# Fitting an antibody to a DUF1844 domain

A helical surface that mixes leucines and isoleucine with acidic and basic side chains poses a double problem: a binder must cover the greasy parts without stranding the charges beside them. Here that surface belongs to a bacterial DUF1844 domain-containing protein, and the binder is an antibody Fv. All structures and outcomes below are computed, with no experimental confirmation.

Target: MSSGDEKRGETFVMRGEARSASEESISFSTFIVGLGTAVLIHLGGAPNPETGQTEKDLPLARQNLDLLSMLRAKTRGNLTAEEEKLFDGLLADLRLRYVEATKR

Starting antibody: VH: QVQLVQSGAEVKKPGASVKVSCKASGYNFKIYAINWVRQATGQGLEWMGWMLPVNGYRGYAQKFQGRVTMTRNTSISTAYMELSSLRSEDTAVYYCARPANPFISHGDQALDVWGQGTTVTVSS VL: QSVLTQPPSVSAAPGQKVTISCSGSSSNIGKAYVYWYQQLPGTAPKLLIYSNNKRPSGIPDRFSGSKSGTSATLGITGLQTGDEADYYCGTTDISSFSKVVFGGGTKLTVL

Backbone model:
């Protein structure tokens, strides 16, 4: 008898155990948000953690943004609605920031 | 429920440092930025910076560069703001706040959850 | 000094309408969403309007927001004495990546 497998978002008990659907979604969400900060750093939007300096590297920012775009395409049909909203919003934001950075 | 609970009031002498904590609950702490905002008595809101807990990346307002450090401990869902070389004009209420949406989206940067505030008094 | 400009104070009688303006630039209000905060005395700011014109749950519809070009407006109708507060606009400065900017605040007095 499958308990909670047909009801996403309701599985919260671990006995060996079901985790909440939001925690599973958030794990992928954690991954893509982490990748997004690499783009932000290379756009000059945050200090490089090693040097403490804010530096632009537009080619590397573009490379990482293209990687995220490829991941978005590869994950089509396999994201929750919440994950899709997060990923699409993240990409839209980073693309806008990239364009703004090239005008300088 | 989504909640941010801050450490208690502090009294410091000029030249000292203060470290304010902000414990988060009710959401995925790692993927929402924590913003720090202060307000001196009778004054407006002053943004100090943001920190993203997943990897500790942060951006500080230029005014605070060199004096502020924003950190976290993800195992206890707690963010920290440390301000050094305190002066009397640093006397203020310090707030942590979380935007409505994860990451730092310009479309969803509304700070919808605020801590209760931590009063820091710097006096001789 | 504030990046976003608000009038320092406004006043109106109970039951009346008031508007509070917020002027910015093409790098902030022109390209990003505007938010409004209400701060009652002795309390943390409270989100009142987000995404230019949307209200969080629990905010009555007599509060409204709008944005045009590089300016935004908070409207309050049916003024009540409990509306006496400081009101702040806020947005993101897109040119500074994740920099949050606030207006200087507007004190609303209900006379």
């Amino acid at each position: 008898m499958s308990s909670g497998d047909e009801k996403r978002g309701e599985t919260f008990v671990m006995r060996g155990e079901a985790r909440s659907a939001s925690e599973e979604s958030i794990s992928f969400s954690t991954f893509i948000v982490g990748l997004g900060t690499a783009v932000l750093i290379h756009l000059g939007g945050a200090p490089n953690p090693e040097t403490g300096q804010t530096e632009k590297d537009l080619p590397l920012a573009r490379q990482n943004l293209d990687l995220l775009s490829m991941l978005r395409a590869k994950t089509r049909g396999n994201l929750t609605a919440e994950e899709e909203k997060l990923f699409d919003g993240l990409l839209a934001d980073l693309r806008l920031r990239y364009v703004e950075a090239t005008k300088r | 429920q989504v909640q941010l609970v801050q450490s208690g009031a502090e009294v410091k002498k000029p030249g000292a440092s203060v470290k304010v904590s902000c414990k988060a609950s009710g959401y995925n702490f790692k993927i929402y930025a924590i913003n720090w905002v202060r307000q001196a008595t009778g004054q407006g809101l002053e943004w100090m910076g943001w920190m993203l807990p997943v990897n500790g990346y942060r951006g500080y307002a230029q005014k605070f560069q060199g004096r502020v450090t924003m950190t976290r401990n993800t195992s206890i869902s707690t963010a920290y703001m440390e301000l050094s070389s305190l002066r009397s004009e640093d006397t203020a209420v310090y707030y942590c706040a979380r935007p409505a949406n994860p990451f730092i989206s310009h479309g969803d940067q509304a700070l919808d959850v605020w801590g209760q505030g931590t009063t820091v008094t710097v006096s001789s | 000094q504030s990046v976003l400009t608000q009038p320092p104070s406004v006043s109106a009688a109970p039951g009346q309408k008031v508007t509070i303006s917020c002027s910015g630039s093409s790098s902030n209000i022109g390209k990003a969403y505007v938010y409004w905060y209400q701060q009652l005395p002795g309390t943390a700011p409270k989100l009142l309007i987000y995404s230019n014109n949307k209200r969080p749950s629990g905010i009555p519809d007599r509060f409204s927001g709008s944005k045009s070009g590089t300016s935004a407006t908070l409207g309050i109708t049916g003024l009540q004495t409990g509306d006496e507060a400081d009101y702040y606009c806020g947005t993101t400065d897109i040119s500074s990546f994740s920099k949050v900017v606030f207006g200087g605040g507007t004190k609303l007095t209900v006379l």

HC and LC mark the antibody's heavy and light chains, each numbered sequentially. Every step tests its swaps against the parent sequence, the best design so far.

## Step 1: HC N28T + P99T

HC N28, in CDR-H1, grazes target T30, while HC P99, in CDR-H3, makes no lasting contact. Does this pair strengthen, weaken or preserve binding?

Prediction: Weakens it greatly, by this estimate.

No reliable bound arrangement emerges. The old contacts don't explain this, though proline may help shape its loop.

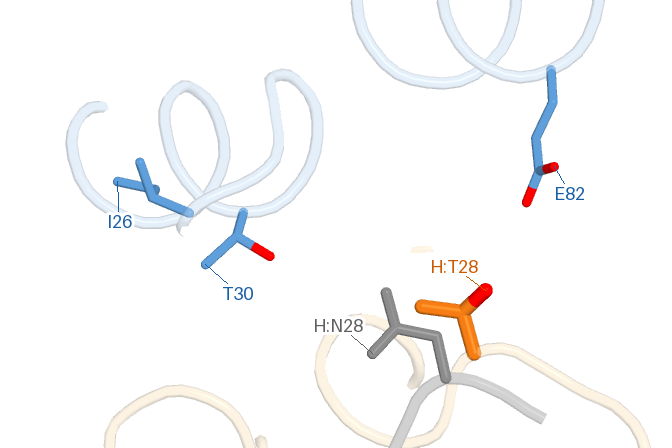
HC N28T near target I26, T30 and E82, with the old side chain gray, the new one orange and the target's residues blue. The close-ups each come from a single predicted structure, whose polar contacts are dashed; a bond that most other predictions lack is treated as absent in the text.

## Step 2: HC G59Q + LC F97Y

HC G59, in CDR-H2, has no regular partner. LC F97, in CDR-L3, rests against target L40, G45 and R97. What's the verdict?

Prediction: Unfavourable, with much weaker binding expected.

The antibody's placement becomes uncertain. Both swaps add bulk and polarity, and either could be responsible.

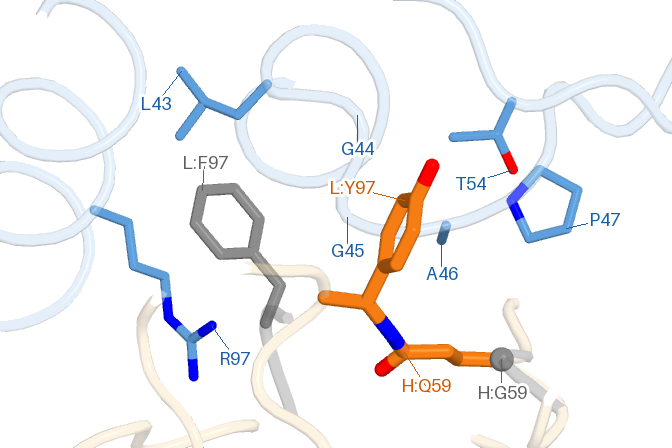
LC F97Y + HC G59Q, overlaid on the parent's pose, near target L43, G45, A46 and R97.

## Step 3: HC I104P + S105R

In CDR-H3, the backbone of HC I104 hydrogen-bonds to target R97, and HC S105 brushes target D93. What do these swaps do to the strength of the complex?

Prediction: They strengthen it in the model, and both enter the parent sequence.

Proline keeps the backbone bond, and arginine settles against target D93. A positive charge beside that acid plausibly helps, although this step cannot separate the two swaps.

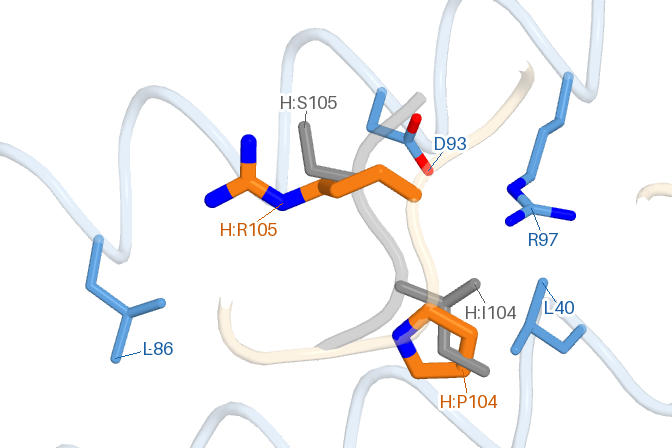
HC I104P + S105R with target L40, L86, D93 and R97.

## Step 4: HC Y57K + LC F97Q

HC Y57, in CDR-H2, lies against target T37 and I41, while LC F97 now meets target L40, L43 and G45. Can we make these swaps without losing binding?

Prediction: No, binding likely drops sharply.

The complex has no dependable geometry. Trading two aromatic rings for flexible polar chains probably leaves nonpolar surface poorly covered.

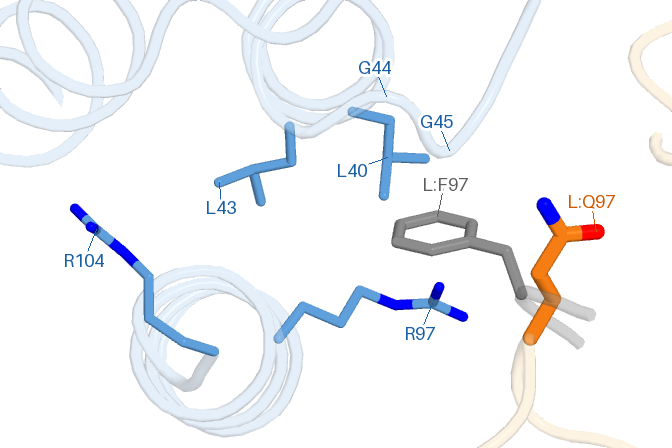
LC F97Q with target L40, L43, G45 and R97.

## Step 5: HC N55K + P104I

HC N55, in CDR-H2, hydrogen-bonds to target T37, and the HC P104 backbone bonds to target R97. Is binding likely to rise, fall or hold?

Prediction: It rises, by this estimate. The parent sequence is now the start plus HC N55K + S105R.

Lysine lies against target G34, and the restored isoleucine reaches target L40 while keeping the backbone bond. Elsewhere, HC K30 gains a salt bridge to target E24, and LC F97 leaves target L40. Added packing from either swap may explain the gain.

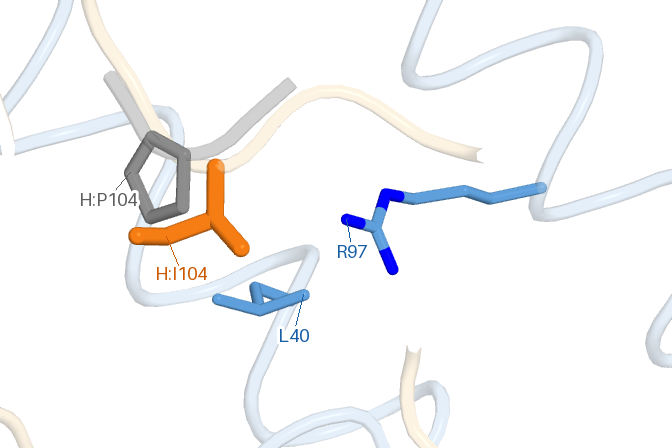
HC P104I with target L40 and R97.

## Step 6: HC K30N + R105L

HC K30, in CDR-H1, pairs with target E24 and touches T30. HC R105 leans on target D93. How does this pair fare?

Prediction: Unfavourably, with far weaker computed binding.

Asparagine keeps target T30 but loses the salt bridge. Leucine meets target L40 and takes over the backbone bond to target R97 from HC I104. Removing two positive charges near acids may be the cost.

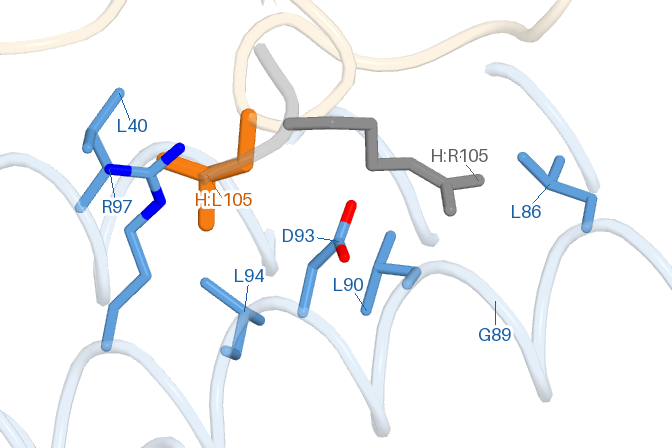
HC R105L in the double swap, with target L40, L90, D93 and R97.

## Step 7: HC R105L

This time only HC R105, the neighbour of target D93, changes. What does leucine alone do to the complex?

Prediction: Weakens it severely in the model.

Leucine only skims target D93 and R97, and HC I104 loses target L40. This isolates the arginine's value, which probably comes from offering the aspartate both reach and opposite charge. Neither serine nor leucine does that.

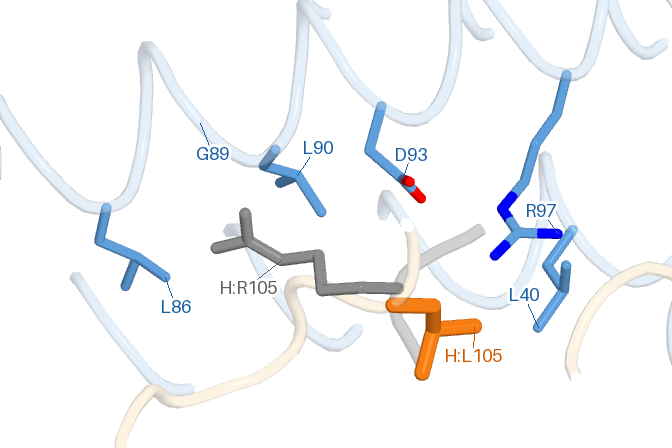
HC R105L alone, with target L40, L90, D93 and R97.

## Step 8: HC Y57D

HC Y57 covers target T37, I41 and P49. Can we put aspartate here and keep binding?

Prediction: No, binding is expected to fall steeply.

No trustworthy binding mode remains. A short, charged side chain is costly to pull out of water and probably cannot replace a ring on this largely nonpolar patch.

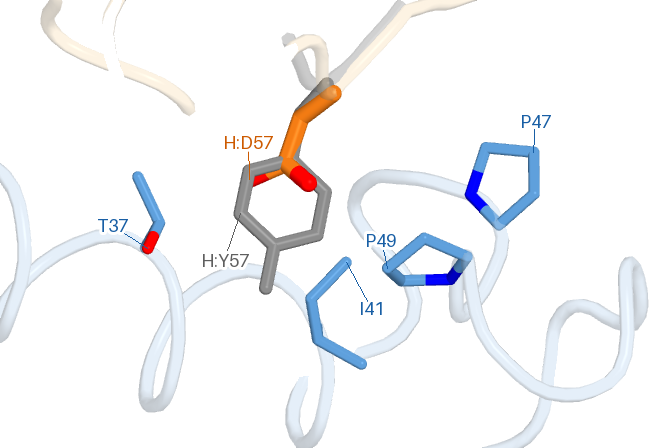
HC Y57D, overlaid on the parent's pose, near target T37, I41, P47 and P49.

## Step 9: HC G107R

HC G107, in CDR-H3, makes no consistent target contact. Does arginine strengthen, weaken or preserve binding?

Prediction: Strengthens, by this estimate, and the swap joins the parent sequence.

Arginine rests on target L96, and HC Y57 adds target L40 and A46. HC K30 loses its salt bridge, and HC W50 leaves target A46. The likely benefit is broader packing, since arginine has a hydrocarbon stalk as well as a charge.

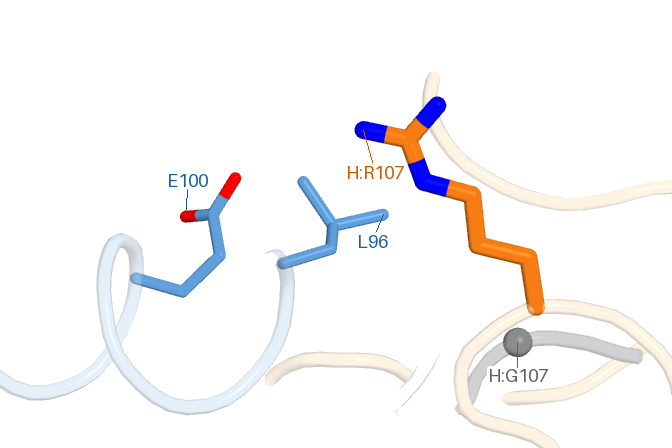
HC G107R with target L96 and E100.

## Step 10: HC K30N + K55N

HC K30 touches target T30, and HC K55 spans target G34 and T37. What's the verdict on two asparagines?

Prediction: Unfavourable, with weaker modelled binding.

HC N30 still meets target T30, and HC N55 hydrogen-bonds to target T37 but misses G34. The new bond apparently does not repay the lost reach or charge, though each swap's share is unknown.

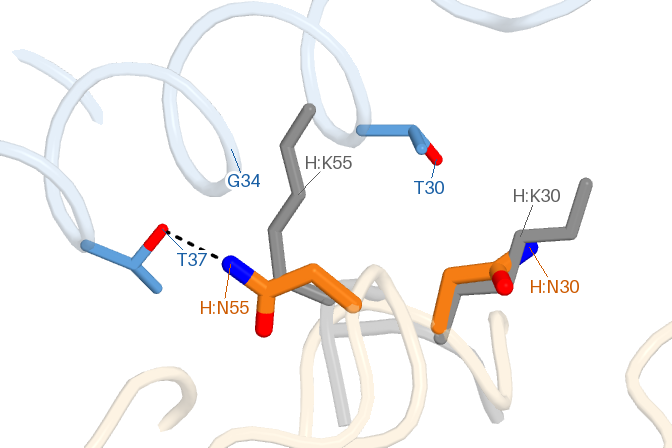
HC K30N + K55N with target T30, G34 and T37.

## Step 11: HC N101E

HC N101 sits in CDR-H3 without a stable target partner. What does glutamate do to the strength of the complex?

Prediction: Nothing notable in the model, so the parent sequence stays.

Glutamate finds no partner either, which may be why its charge is tolerated.

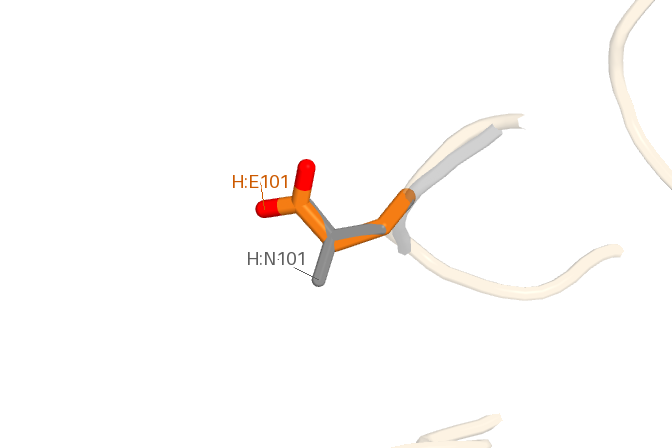
HC N101E, with no target residue close enough to draw.

## Step 12: HC I31E + F103Y

HC I31, in CDR-H1, contacts target S29, T30 and V33. HC F103, in CDR-H3, nestles among target G36, L40, L90 and L94. Can we swap both and retain binding?

Prediction: No, a large drop is expected.

The antibody cannot be placed reliably. A charge beside valine or a hydroxyl among leucines could each be expensive to bury.

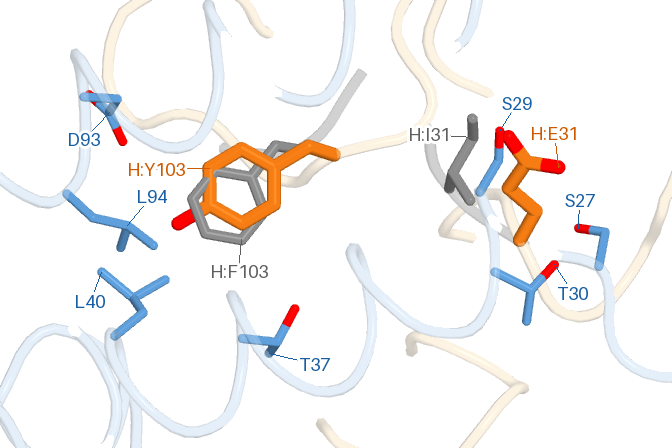
HC I31E + F103Y with target S29, T30, L40 and L94.

## Step 13: HC V54F + H106E

HC V54, in CDR-H2, touches target T30, V33 and G34. HC H106, in CDR-H3, contacts target L96, R97 and E100, and its backbone bonds to D93. Does binding rise, fall or hold?

Prediction: It falls a long way, by this estimate.

Phenylalanine loses target V33. Glutamate keeps the backbone bond and target R97, but loses L96 and E100. Crowding by the ring or repulsion from the target's acids could be responsible.

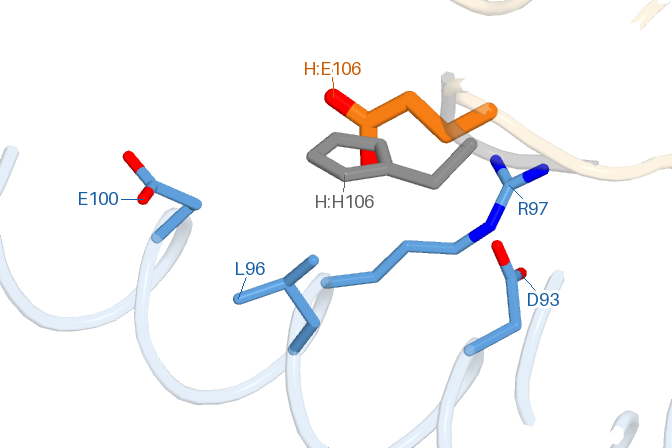
HC H106E with target D93, L96, R97 and E100.

## Step 14: HC Y57V + F103V

HC Y57 now covers target T37, L40, I41, A46 and P49, and hydrogen-bonds to the A46 backbone. HC F103 meets target G36, L40, L90 and L94. How do two valines fare?

Prediction: Unfavourably, with weaker binding expected.

HC V57 retains only target T37 and P49, while HC V103 touches target V33 and L90. Valine is nonpolar but probably too small to match the rings' coverage.

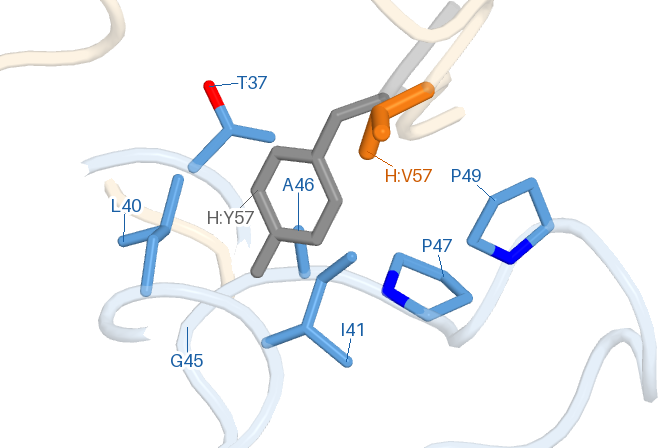
HC Y57V with target T37, L40, I41, A46 and P49.

## Step 15: HC H106L + LC I94T

HC H106 bonds through its backbone to target D93 and touches L96, R97 and E100. LC I94, in CDR-L3, has no persistent contact in this parent. What do these swaps do to the complex?

Prediction: Nothing notable is computed, and neither is kept.

Leucine preserves the backbone bond and the contacts with target L96 and R97, while threonine stays unengaged. Histidine's ring therefore seems dispensable.

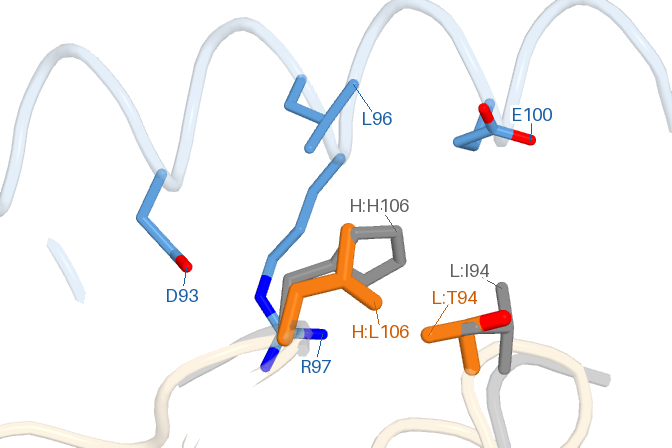
HC H106L + LC I94T with target D93, L96, R97 and E100.

## HC N55K + S105R + G107R: what this target wants

The best design carries these three swaps. It has a confidently modelled interface and is predicted to bind far better than the start.

Final antibody: VH: QVQLVQSGAEVKKPGASVKVSCKASGYNFKIYAINWVRQATGQGLEWMGWMLPVKGYRGYAQKFQGRVTMTRNTSISTAYMELSSLRSEDTAVYYCARPANPFIRHRDQALDVWGQGTTVTVSS VL: QSVLTQPPSVSAAPGQKVTISCSGSSSNIGKAYVYWYQQLPGTAPKLLIYSNNKRPSGIPDRFSGSKSGTSATLGITGLQTGDEADYYCGTTDISSFSKVVFGGGTKLTVL

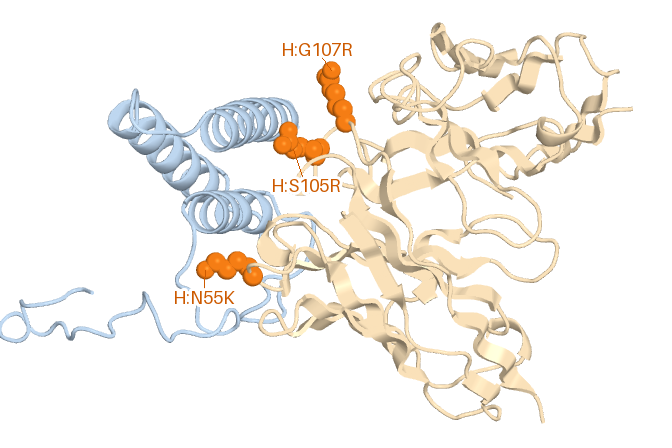
The final complex, with the target pale blue, the antibody pale orange and the side chains from HC N55K + S105R + G107R as orange spheres.

The predictions favour an aromatic core: HC Y57 over target T37, I41 and P49, HC F103 among target L40, L90 and L94, and LC F97 against target L40 and L43. HC I31 and V54 add compact nonpolar cover near target V33. Of these five, only HC Y57 is tested alone.

Around that core, they favour long, basic side chains: HC R105 beside target D93, HC R107 on target L96 and, less certainly, HC K55 over target G34 and T37. Backbone bonds from HC I104 to target R97 and from HC H106 to target D93 survive changes to those side chains.

Avoid aspartate at HC 57 and leucine at HC 105. Paired swaps also caution against shrinking the core rings or making them more polar, enlarging HC V54, placing an acid at HC 31 or 106, and assuming that HC N28 and P99 are free to change together.